The target is serine/arginine repetitive matrix protein 1.

Target sequence: MTKVNLEVIKPWITQRVTEILGFEDDVVIEFIFNQLEEKHPDSKMMQINLTGFLNGKNAREFMRDLWPLLLSAQDNIAGIPSAFLEQKKEEIKQRQIEQEKLASLKKIDDE

Starting antibody Fv, numbered sequentially along each chain: VH: QVQLQESGPGLVKPSQTLSLTCTVSAYSITGKGYWNWIRQHPGKGLEWIGYILGNGNTEYNPSLKSRVTISRDTSKNQFSLKLSSVTAADTAVYYCARRVSILIPGSWGQGTTLTVSS VL: DIQMTQSPSSLSASVGDRVTITCRASQNIGIALAWYQQKPGKVPKPLIYSASTLQSGVPSRFSGSGSGTDFTLTISSLQPEDVATYFCHQTFDDSQTFGAGTKLELK

Backbone model:
Amino acid sequence: MTKVNLEVIKPWITQRVTEILGFEDDVVIEFIFNQLEEKHPDSKMMQINLTGFLNGKNAREFMRDLWPLLLSAQDNIAGIPSAFLEQKKEEIKQRQIEQEKLASLKKIDDE
Amino acid sequence: QVQLQESGPGLVKPSQTLSLTCTVSAYSITGKGYWNWIRQHPGKGLEWIGYILGNGNTEYNPSLKSRVTISRDTSKNQFSLKLSSVTAADTAVYYCARRVSILIPGSWGQGTTLTVSS
Amino acid sequence: DIQMTQSPSSLSASVGDRVTITCRASQNIGIALAWYQQKPGKVPKPLIYSASTLQSGVPSRFSGSGSGTDFTLTISSLQPEDVATYFCHQTFDDSQTFGAGTKLELK
Repeated sequence: MTKVNLEVIKPWITQRVTEILGFEDDVVIEFIFNQLEEKHPDSKMMQINLTGFLNGKNAREFMRDLWPLLLSAQDNIAGIPSAFLEQKKEEIKQRQIEQEKLASLKKIDDE
Repeated sequence: QVQLQESGPGLVKPSQTLSLTCTVSAYSITGKGYWNWIRQHPGKGLEWIGYILGNGNTEYNPSLKSRVTISRDTSKNQFSLKLSSVTAADTAVYYCARRVSILIPGSWGQGTTLTVSS
Repeated sequence: DIQMTQSPSSLSASVGDRVTITCRASQNIGIALAWYQQKPGKVPKPLIYSASTLQSGVPSRFSGSGSGTDFTLTISSLQPEDVATYFCHQTFDDSQTFGAGTKLELK
């Protein structure tokens, strides 16, 4: 985990837990952060420990979503999950499409 | 502060479904917290029944799960307990209670006695 | 289910005595334990949460200790108003088990 920029992932963790619970429970969120800050985090043990907080289904789904983010972050220089980089690229692309669409509509109105 | 008040029929016949309502004031049930039902049998200890979250997600005590439904009505700021197929063993004082976070307790209602008798 | 074994089931003590009540969890629950006081005819009142954190408004003669499986509630100098039944409660998993209670009486 030393290569992973956890500060980039923590907002995602907060959002996902808050979606599951319907409110921000700092105790649950800090538990997850502390588990990930250990030298050798254990994904199976984290899932087991989260079952009481999230139930078994939600804990499995949360860990299924979290763990690939961590692994992809280990594989790049910035320590950022690949999915976060791809999401940013798609947002920029959609803004460009929207700007071209607005420009085309404005040109028709001027005519 | 947050106030909780239980209401219900007081008496239910065996095999019927008991239905209790907790009315919450001074705070929205869609806000922060775990909205719990807990019961206390005569002369015995406490038993956690389950909770509902503001988003509608529930957790139930595994020993009661097949008979329990907890639901909410956000427009009335209420949450409710239904326990089906009751017997004399379900006679208890029923409390509703808020837990502020998974480890931090909050307010309790005053309790309401529910008796299962023919 | 996580079992919570509370002891003793009852005890009598004099004003000024140091009183100790214990709970043992059947598995590691970290610090996910609270202590409640229930006076006769009253609703349970939280005393201690997260194993050792005193609830606001609770006298400093109450303290909690422990983590993992073994937990202790201590009253450093018993007062007459401390006559009650005391419960531990775990919120580590979805069984959310209470101890059976300790009835504390004055001699």

All structures and binding effects described here are predicted by computation, and none has been measured.

Variant 1 carries heavy-chain Thr30→Gln + Asn57→Phe + Ile102→Val. Thr30 grazes target Gly22, Asn57 hydrogen-bonds to the target Ile20 backbone, and Ile102 bonds through its backbone to target Asp25 while resting on Val27, Val28 and Phe53. For this binder, the edits are predicted to hinder binding severely. No reliable pose emerges, and the starting design remains the parent sequence. Phenylalanine cannot form the asparagine's hydrogen bond and valine offers less nonpolar surface, so either may contribute.

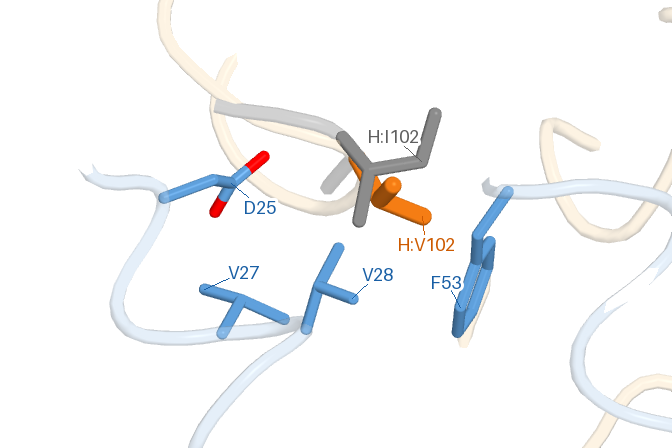
Heavy-chain Ile102→Val, overlaid on the parent pose near target Asp25, Val27, Val28 and Phe53, with the old side chain gray, the new one orange and target residues blue. Here and below, any dashes link polar atoms that lie close in one sampled model; a bond that most other predictions lack is treated as absent in the text.

Variant 2 combines heavy-chain Tyr51→His + Leu53→Asp with light-chain Asp93→Glu. Tyr51 brushes target Gly52 and Phe53, Leu53 lies against target Leu21, and Asp93 skims target Gly52. The edits are expected to weaken binding greatly. The complex cannot be modelled with confidence. A carboxylate against the target's nonpolar Leu21 is a plausible cause.

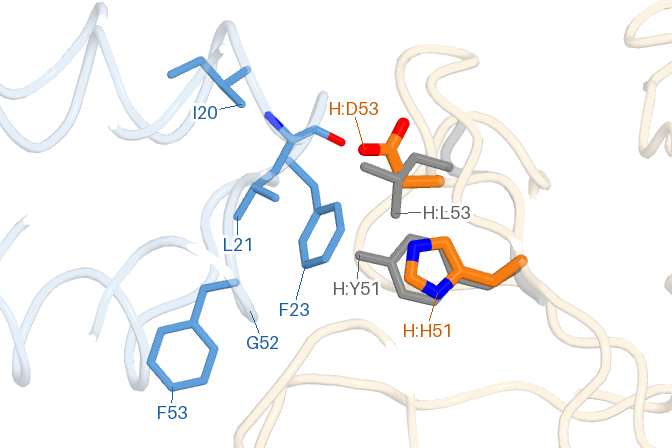
Heavy-chain Leu53→Asp + Tyr51→His, overlaid on the parent pose near target Leu21, Gly52 and Phe53.

Variant 3 carries heavy-chain Gly31→Met + Tyr34→Lys + Leu53→Met + Asn57→Lys. Gly31 just reaches target Phe23, while Tyr34 presses against that ring and hydrogen-bonds to target Asp25. Leu53 and Asn57 contact target Leu21 and Ile20, respectively. The variant is predicted to bind less tightly than the parent sequence. Its placement is uncertain. Lysine at heavy-chain 34 could pair with target Asp25, but gives up the aromatic contact, which may be part of the cost.

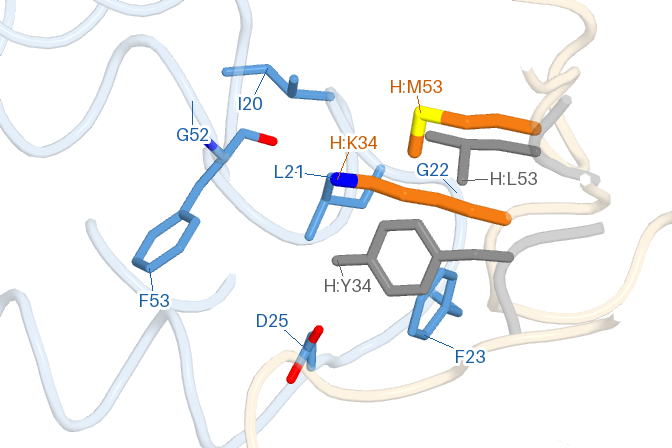
Heavy-chain Tyr34→Lys + Leu53→Met, overlaid on the parent pose near target Leu21, Phe23 and Asp25.

Variant 4 joins heavy-chain Lys32→Arg + Leu103→Phe to light-chain Gly30→Leu + Asp93→Ser. Lys32 lies along target Phe23 and Leu103 on target Val27, whereas Gly30 has no lasting contact and Asp93 only skims target Gly52. The expected effect on affinity is strongly detrimental. No dependable pose results. Both heavy-chain edits enlarge side chains already seated against the target, so crowding is possible.

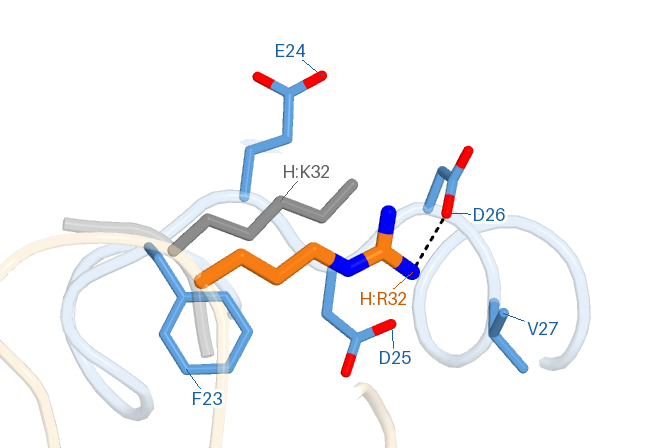
Heavy-chain Lys32→Arg with target Phe23, Glu24, Asp25, Asp26 and Val27.

Variant 5 carries heavy-chain Leu53→Phe + Ser101→Gly + Leu103→Lys. The leucines meet target Leu21 and Val27, respectively, and Ser101 lightly touches target Asp25 and Val27. For this binder, the combination is predicted to hinder binding greatly. The pose is unresolved. A charge beside target Val27, a bulkier ring against Leu21 and a more flexible CDR-H3 could each be responsible.

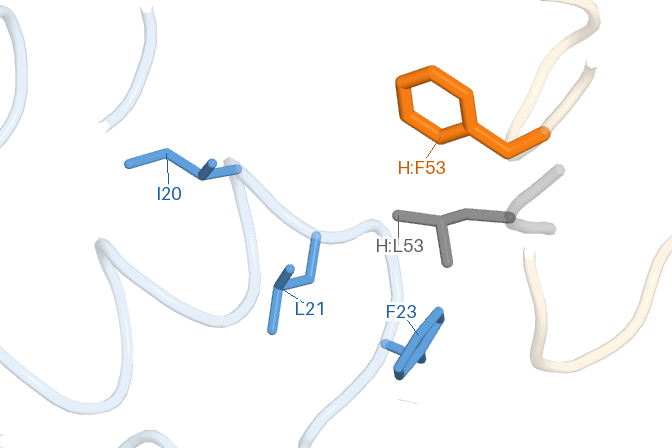
Heavy-chain Leu53→Phe with target Ile20, Leu21 and Phe23.

Variant 6 combines heavy-chain Thr30→Arg + Gly31→Ile with light-chain Phe92→Leu. Thr30 and Gly31 graze target Gly22 and Phe23, respectively, and Phe92 sits loosely by target Asn49, Gly52 and Phe53. The edits weaken predicted binding sharply. The model settles on no clear arrangement. The slight original contacts do not explain so large a loss, although replacing a glycine may distort CDR-H1.

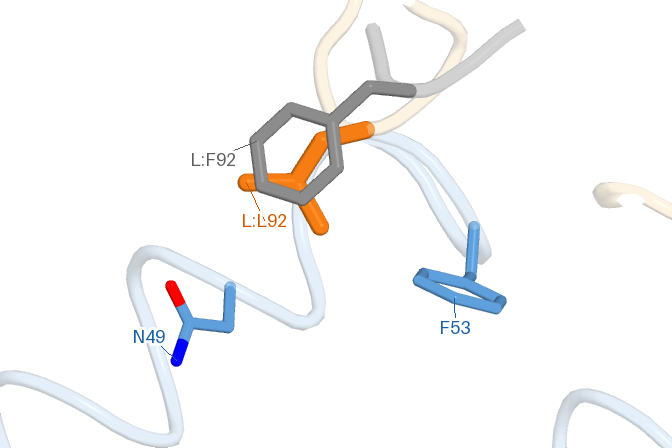
Light-chain Phe92→Leu with target Asn49 and Phe53.

Variant 7 pairs heavy-chain Tyr34→Ser + Val100→Lys with light-chain Phe92→Ile. Tyr34 engages target Phe23 and Asp25, Val100 brushes target Phe23, and Phe92 borders target Asn49, Gly52 and Phe53. The modelled complex is bound far less tightly than that of the parent sequence. Its geometry is unreliable. Serine is probably too short to replace either tyrosine contact, and the light-chain edit removes another aromatic ring.

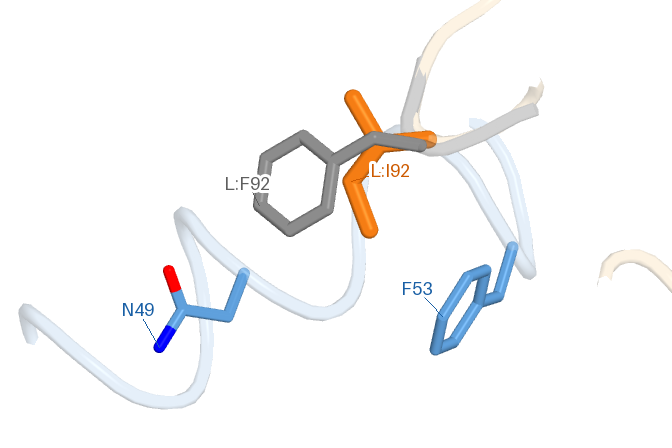
Light-chain Phe92→Ile, overlaid on the parent pose near target Asn49 and Phe53.

Variant 8 carries only light-chain Asp94→Leu, at a CDR-L3 position in marginal contact with target Gly52. Essentially no effect on affinity is expected, and the edit is not retained. The leucine settles against target Gly52, but this small contact apparently offers no net advantage over the aspartate.

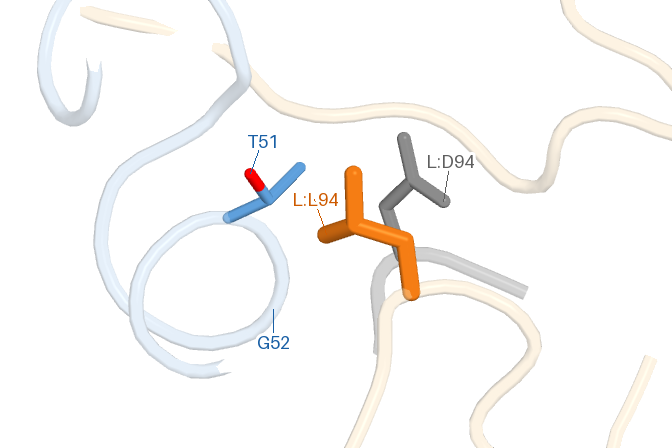
Light-chain Asp94→Leu with target Thr51 and Gly52.

Variant 9 carries only heavy-chain Gly33→Asp, in CDR-H1, where the glycine grazes target Phe23. For this binder, the edit is predicted to hinder binding severely. No credible pose is found. The position may lack room for a side chain or need a backbone shape that favors glycine. Repulsion from the target's nearby Glu24 and Asp25 could add to the penalty.

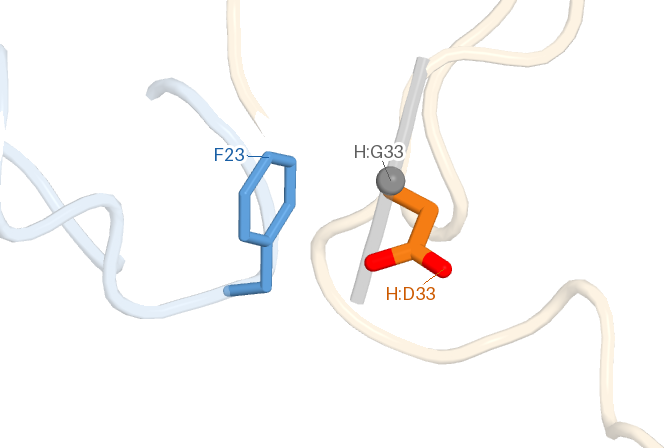
Heavy-chain Gly33→Asp, overlaid on the parent pose near target Phe23.

Variant 10 carries heavy-chain Gly31→Asp + Tyr34→Ser + Leu53→Phe + Ile102→Val. Together, the original residues contact target Leu21, Phe23, Asp25, Val27, Val28 and Phe53. The edits are expected to weaken binding greatly. The binder cannot be placed with any certainty. Several central contacts are probably disturbed at once, and their effects cannot be separated.

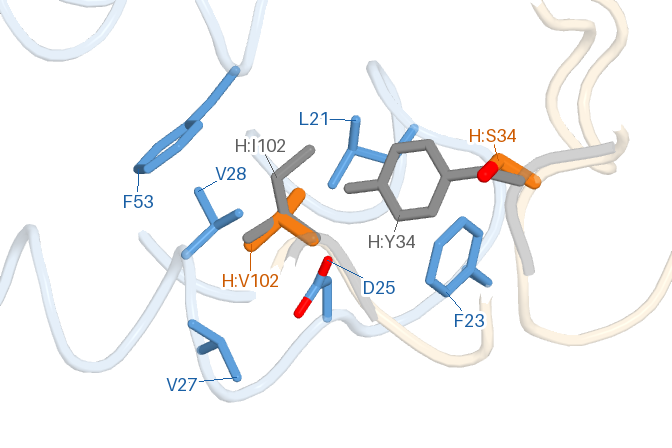
Heavy-chain Ile102→Val + Tyr34→Ser, overlaid on the parent pose near target Phe23, Asp25, Val27, Val28 and Phe53.

Variant 11 combines heavy-chain Gly33→Met + Asn57→Met with light-chain Asp93→Ala. Gly33 and Asp93 lightly touch target Phe23 and Gly52, respectively, and Asn57 bonds to the target Ile20 backbone. The variant is predicted to bind far less tightly than the parent sequence, which is still the starting design. No trustworthy pose appears. The result fits a need for glycine at heavy-chain 33, although methionine at 57 also forfeits a hydrogen bond.

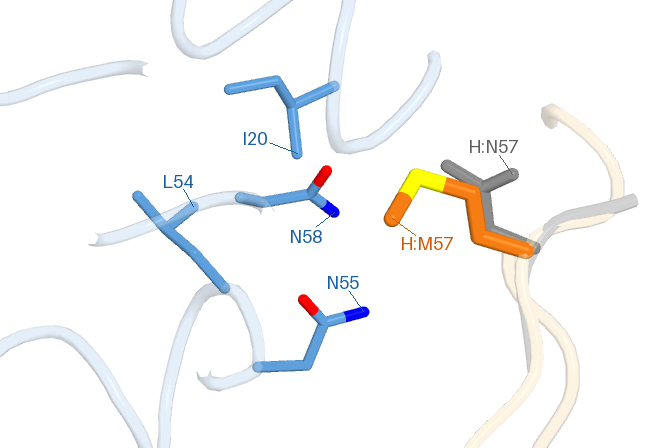
Heavy-chain Asn57→Met, overlaid on the parent pose near target Ile20, Leu54, Asn55 and Asn58.

Variant 12 carries light-chain Gly30→Leu + Thr91→Val + Phe92→Tyr. Gly30 makes no consistent contact, Thr91 brushes target Phe53, and Phe92 borders target Asn49, Gly52 and Phe53. The expected effect on affinity is beneficial, and this variant becomes the parent sequence. Leu30 now rests on target Phe31 and Asn49. Val91 and Tyr92 remain in light contact, with Tyr92 also reaching target Ile48, and heavy-chain Ile104 gains contact with target Val27. Broader nonpolar coverage of the target's helices is a likely reason, though no edit is isolated, and Gly30→Leu was also part of the much poorer variant 4.

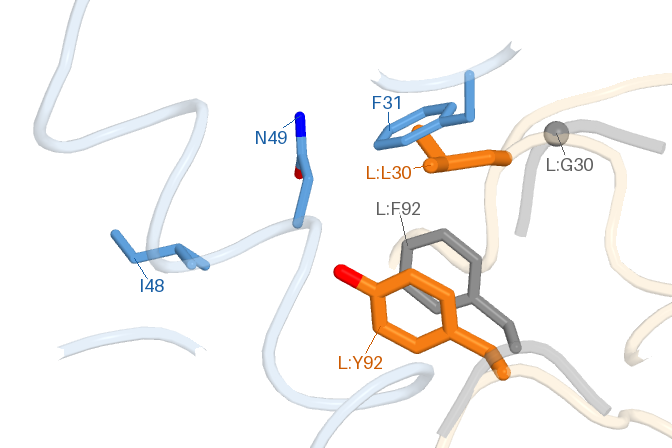
Light-chain Phe92→Tyr + Gly30→Leu with target Phe31, Ile48 and Asn49.

Variant 13 carries heavy-chain Leu53→Met, changing the CDR-H2 residue that lies against target Leu21. For this binder, the edit is predicted to hinder binding, and it is dropped. Methionine keeps that contact and reaches target Phe23, while light-chain Tyr92 closes onto target Phe53, so lost contacts do not explain the result. Leucine's branched, less flexible side chain may fit better, consistent with the poorer variants containing aspartate or phenylalanine here.

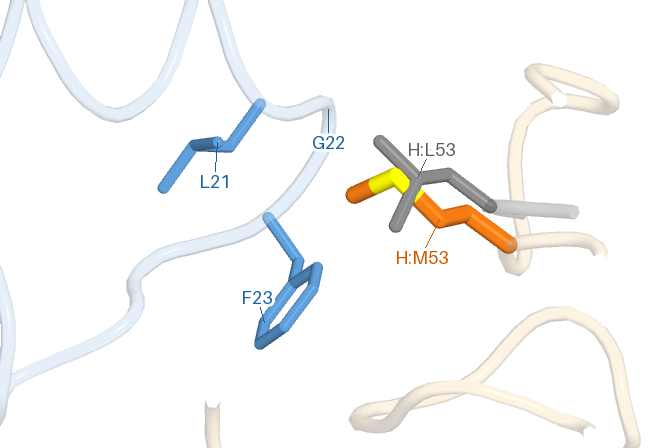
Heavy-chain Leu53→Met with target Leu21, Gly22 and Phe23.

Variant 14 carries light-chain Asp93→Ser, at a residue that skims target Gly52. The edit improves predicted binding and enters the parent sequence. Serine itself still makes only slight contact, but neighboring light-chain Tyr92 now hydrogen-bonds to the target Asn49 backbone and leans on target Phe53. The benefit is probably indirect, with a small, uncharged residue letting CDR-L3 seat more closely. Any such gain in variant 4 was presumably masked by the other edits or required the tyrosine.

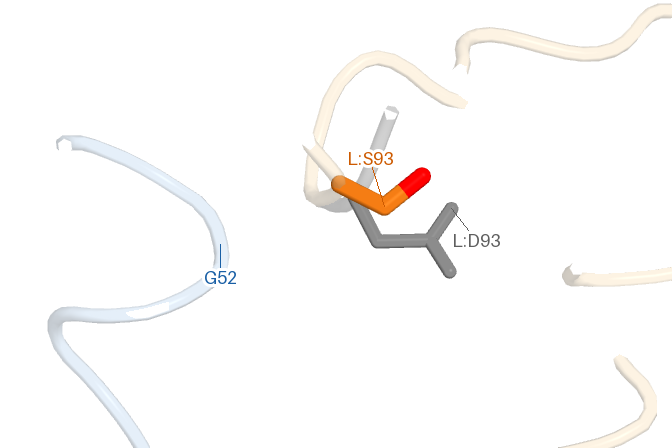
Light-chain Asp93→Ser with target Gly52.

Variant 15 combines heavy-chain Gly54→Val with light-chain Ala32→Ile + Gln55→Leu + Asp94→Leu. Asp94 now lies against target Asn55, and the other residues have no persistent target contact. The modelled complex is bound more tightly than that of the parent sequence, and all four edits are kept. Heavy-chain Val54 covers target Gly22 and Phe23. Light-chain Ile32 meets target Phe53, Leu94 keeps the Asn55 contact, and Leu55 stays clear of the target. Heavy-chain Leu103 gains target Phe53 as Ile102 loses target Val27, and light-chain Tyr92 trades hydrogen bonds with the target Ile48 and Asn49 backbone for one to the Asn49 side chain. Filling space beside the target's phenylalanines plausibly explains the gain, although the edits' shares are unknown and Asp94→Leu alone was neutral earlier.

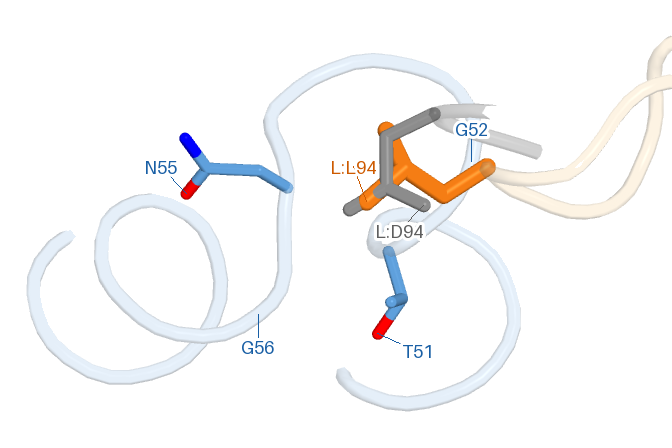
Light-chain Asp94→Leu with target Thr51, Gly52, Asn55 and Gly56.

Variant 15 is the best design overall, with predicted binding far better than at the start and an interface modelled with moderate confidence. It carries heavy-chain Gly54→Val and light-chain Gly30→Leu + Ala32→Ile + Gln55→Leu + Thr91→Val + Phe92→Tyr + Asp93→Ser + Asp94→Leu.

Final sequence: VH: QVQLQESGPGLVKPSQTLSLTCTVSAYSITGKGYWNWIRQHPGKGLEWIGYILVNGNTEYNPSLKSRVTISRDTSKNQFSLKLSSVTAADTAVYYCARRVSILIPGSWGQGTTLTVSS VL: DIQMTQSPSSLSASVGDRVTITCRASQNILIILAWYQQKPGKVPKPLIYSASTLLSGVPSRFSGSGSGTDFTLTISSLQPEDVATYFCHQVYSLSQTFGAGTKLELK

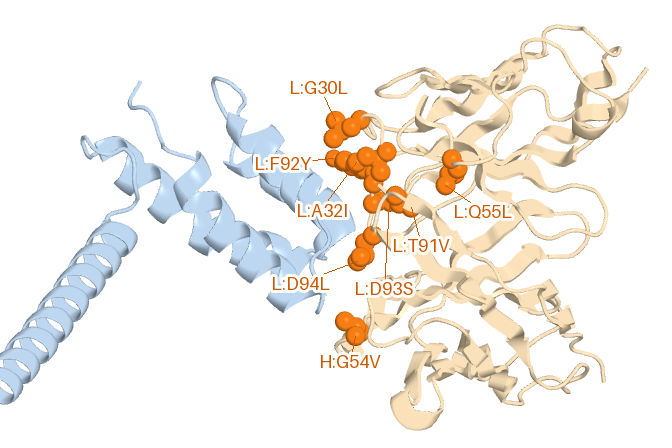
The final complex, with the target pale blue, the binder pale orange and side chains that differ from the start as orange spheres.

The predictions favor keeping the heavy-chain core and adding nonpolar contact around it. At the target's Gly22–Asp25 loop, they favor heavy-chain Lys32, Tyr34 and Val54 around Phe23, with Tyr34 hydrogen-bonded to Asp25. Polar heavy-chain Asn55 and Glu59 bond to the target Ile20 backbone and target Asn55, respectively. The target's helices suit branched aliphatic side chains: heavy-chain Leu53 on Leu21, heavy-chain Ile102, Leu103 and Ile104 across Val27, Val28 and Phe53, and light-chain Leu30 and Ile32 on Phe31 and Phe53. Target Asn49 suits a ring that can also hydrogen-bond, as in light-chain Tyr92, with a small serine beside it at 93.

The clearest edits to avoid are heavy-chain Gly33→Asp and Leu53→Met, each of which lowers predicted affinity alone. Replacing heavy-chain Gly31, Tyr34, Asn57, Ile102 or Leu103, or removing the ring at light-chain 92, is also disfavored, though only on evidence from combined edits.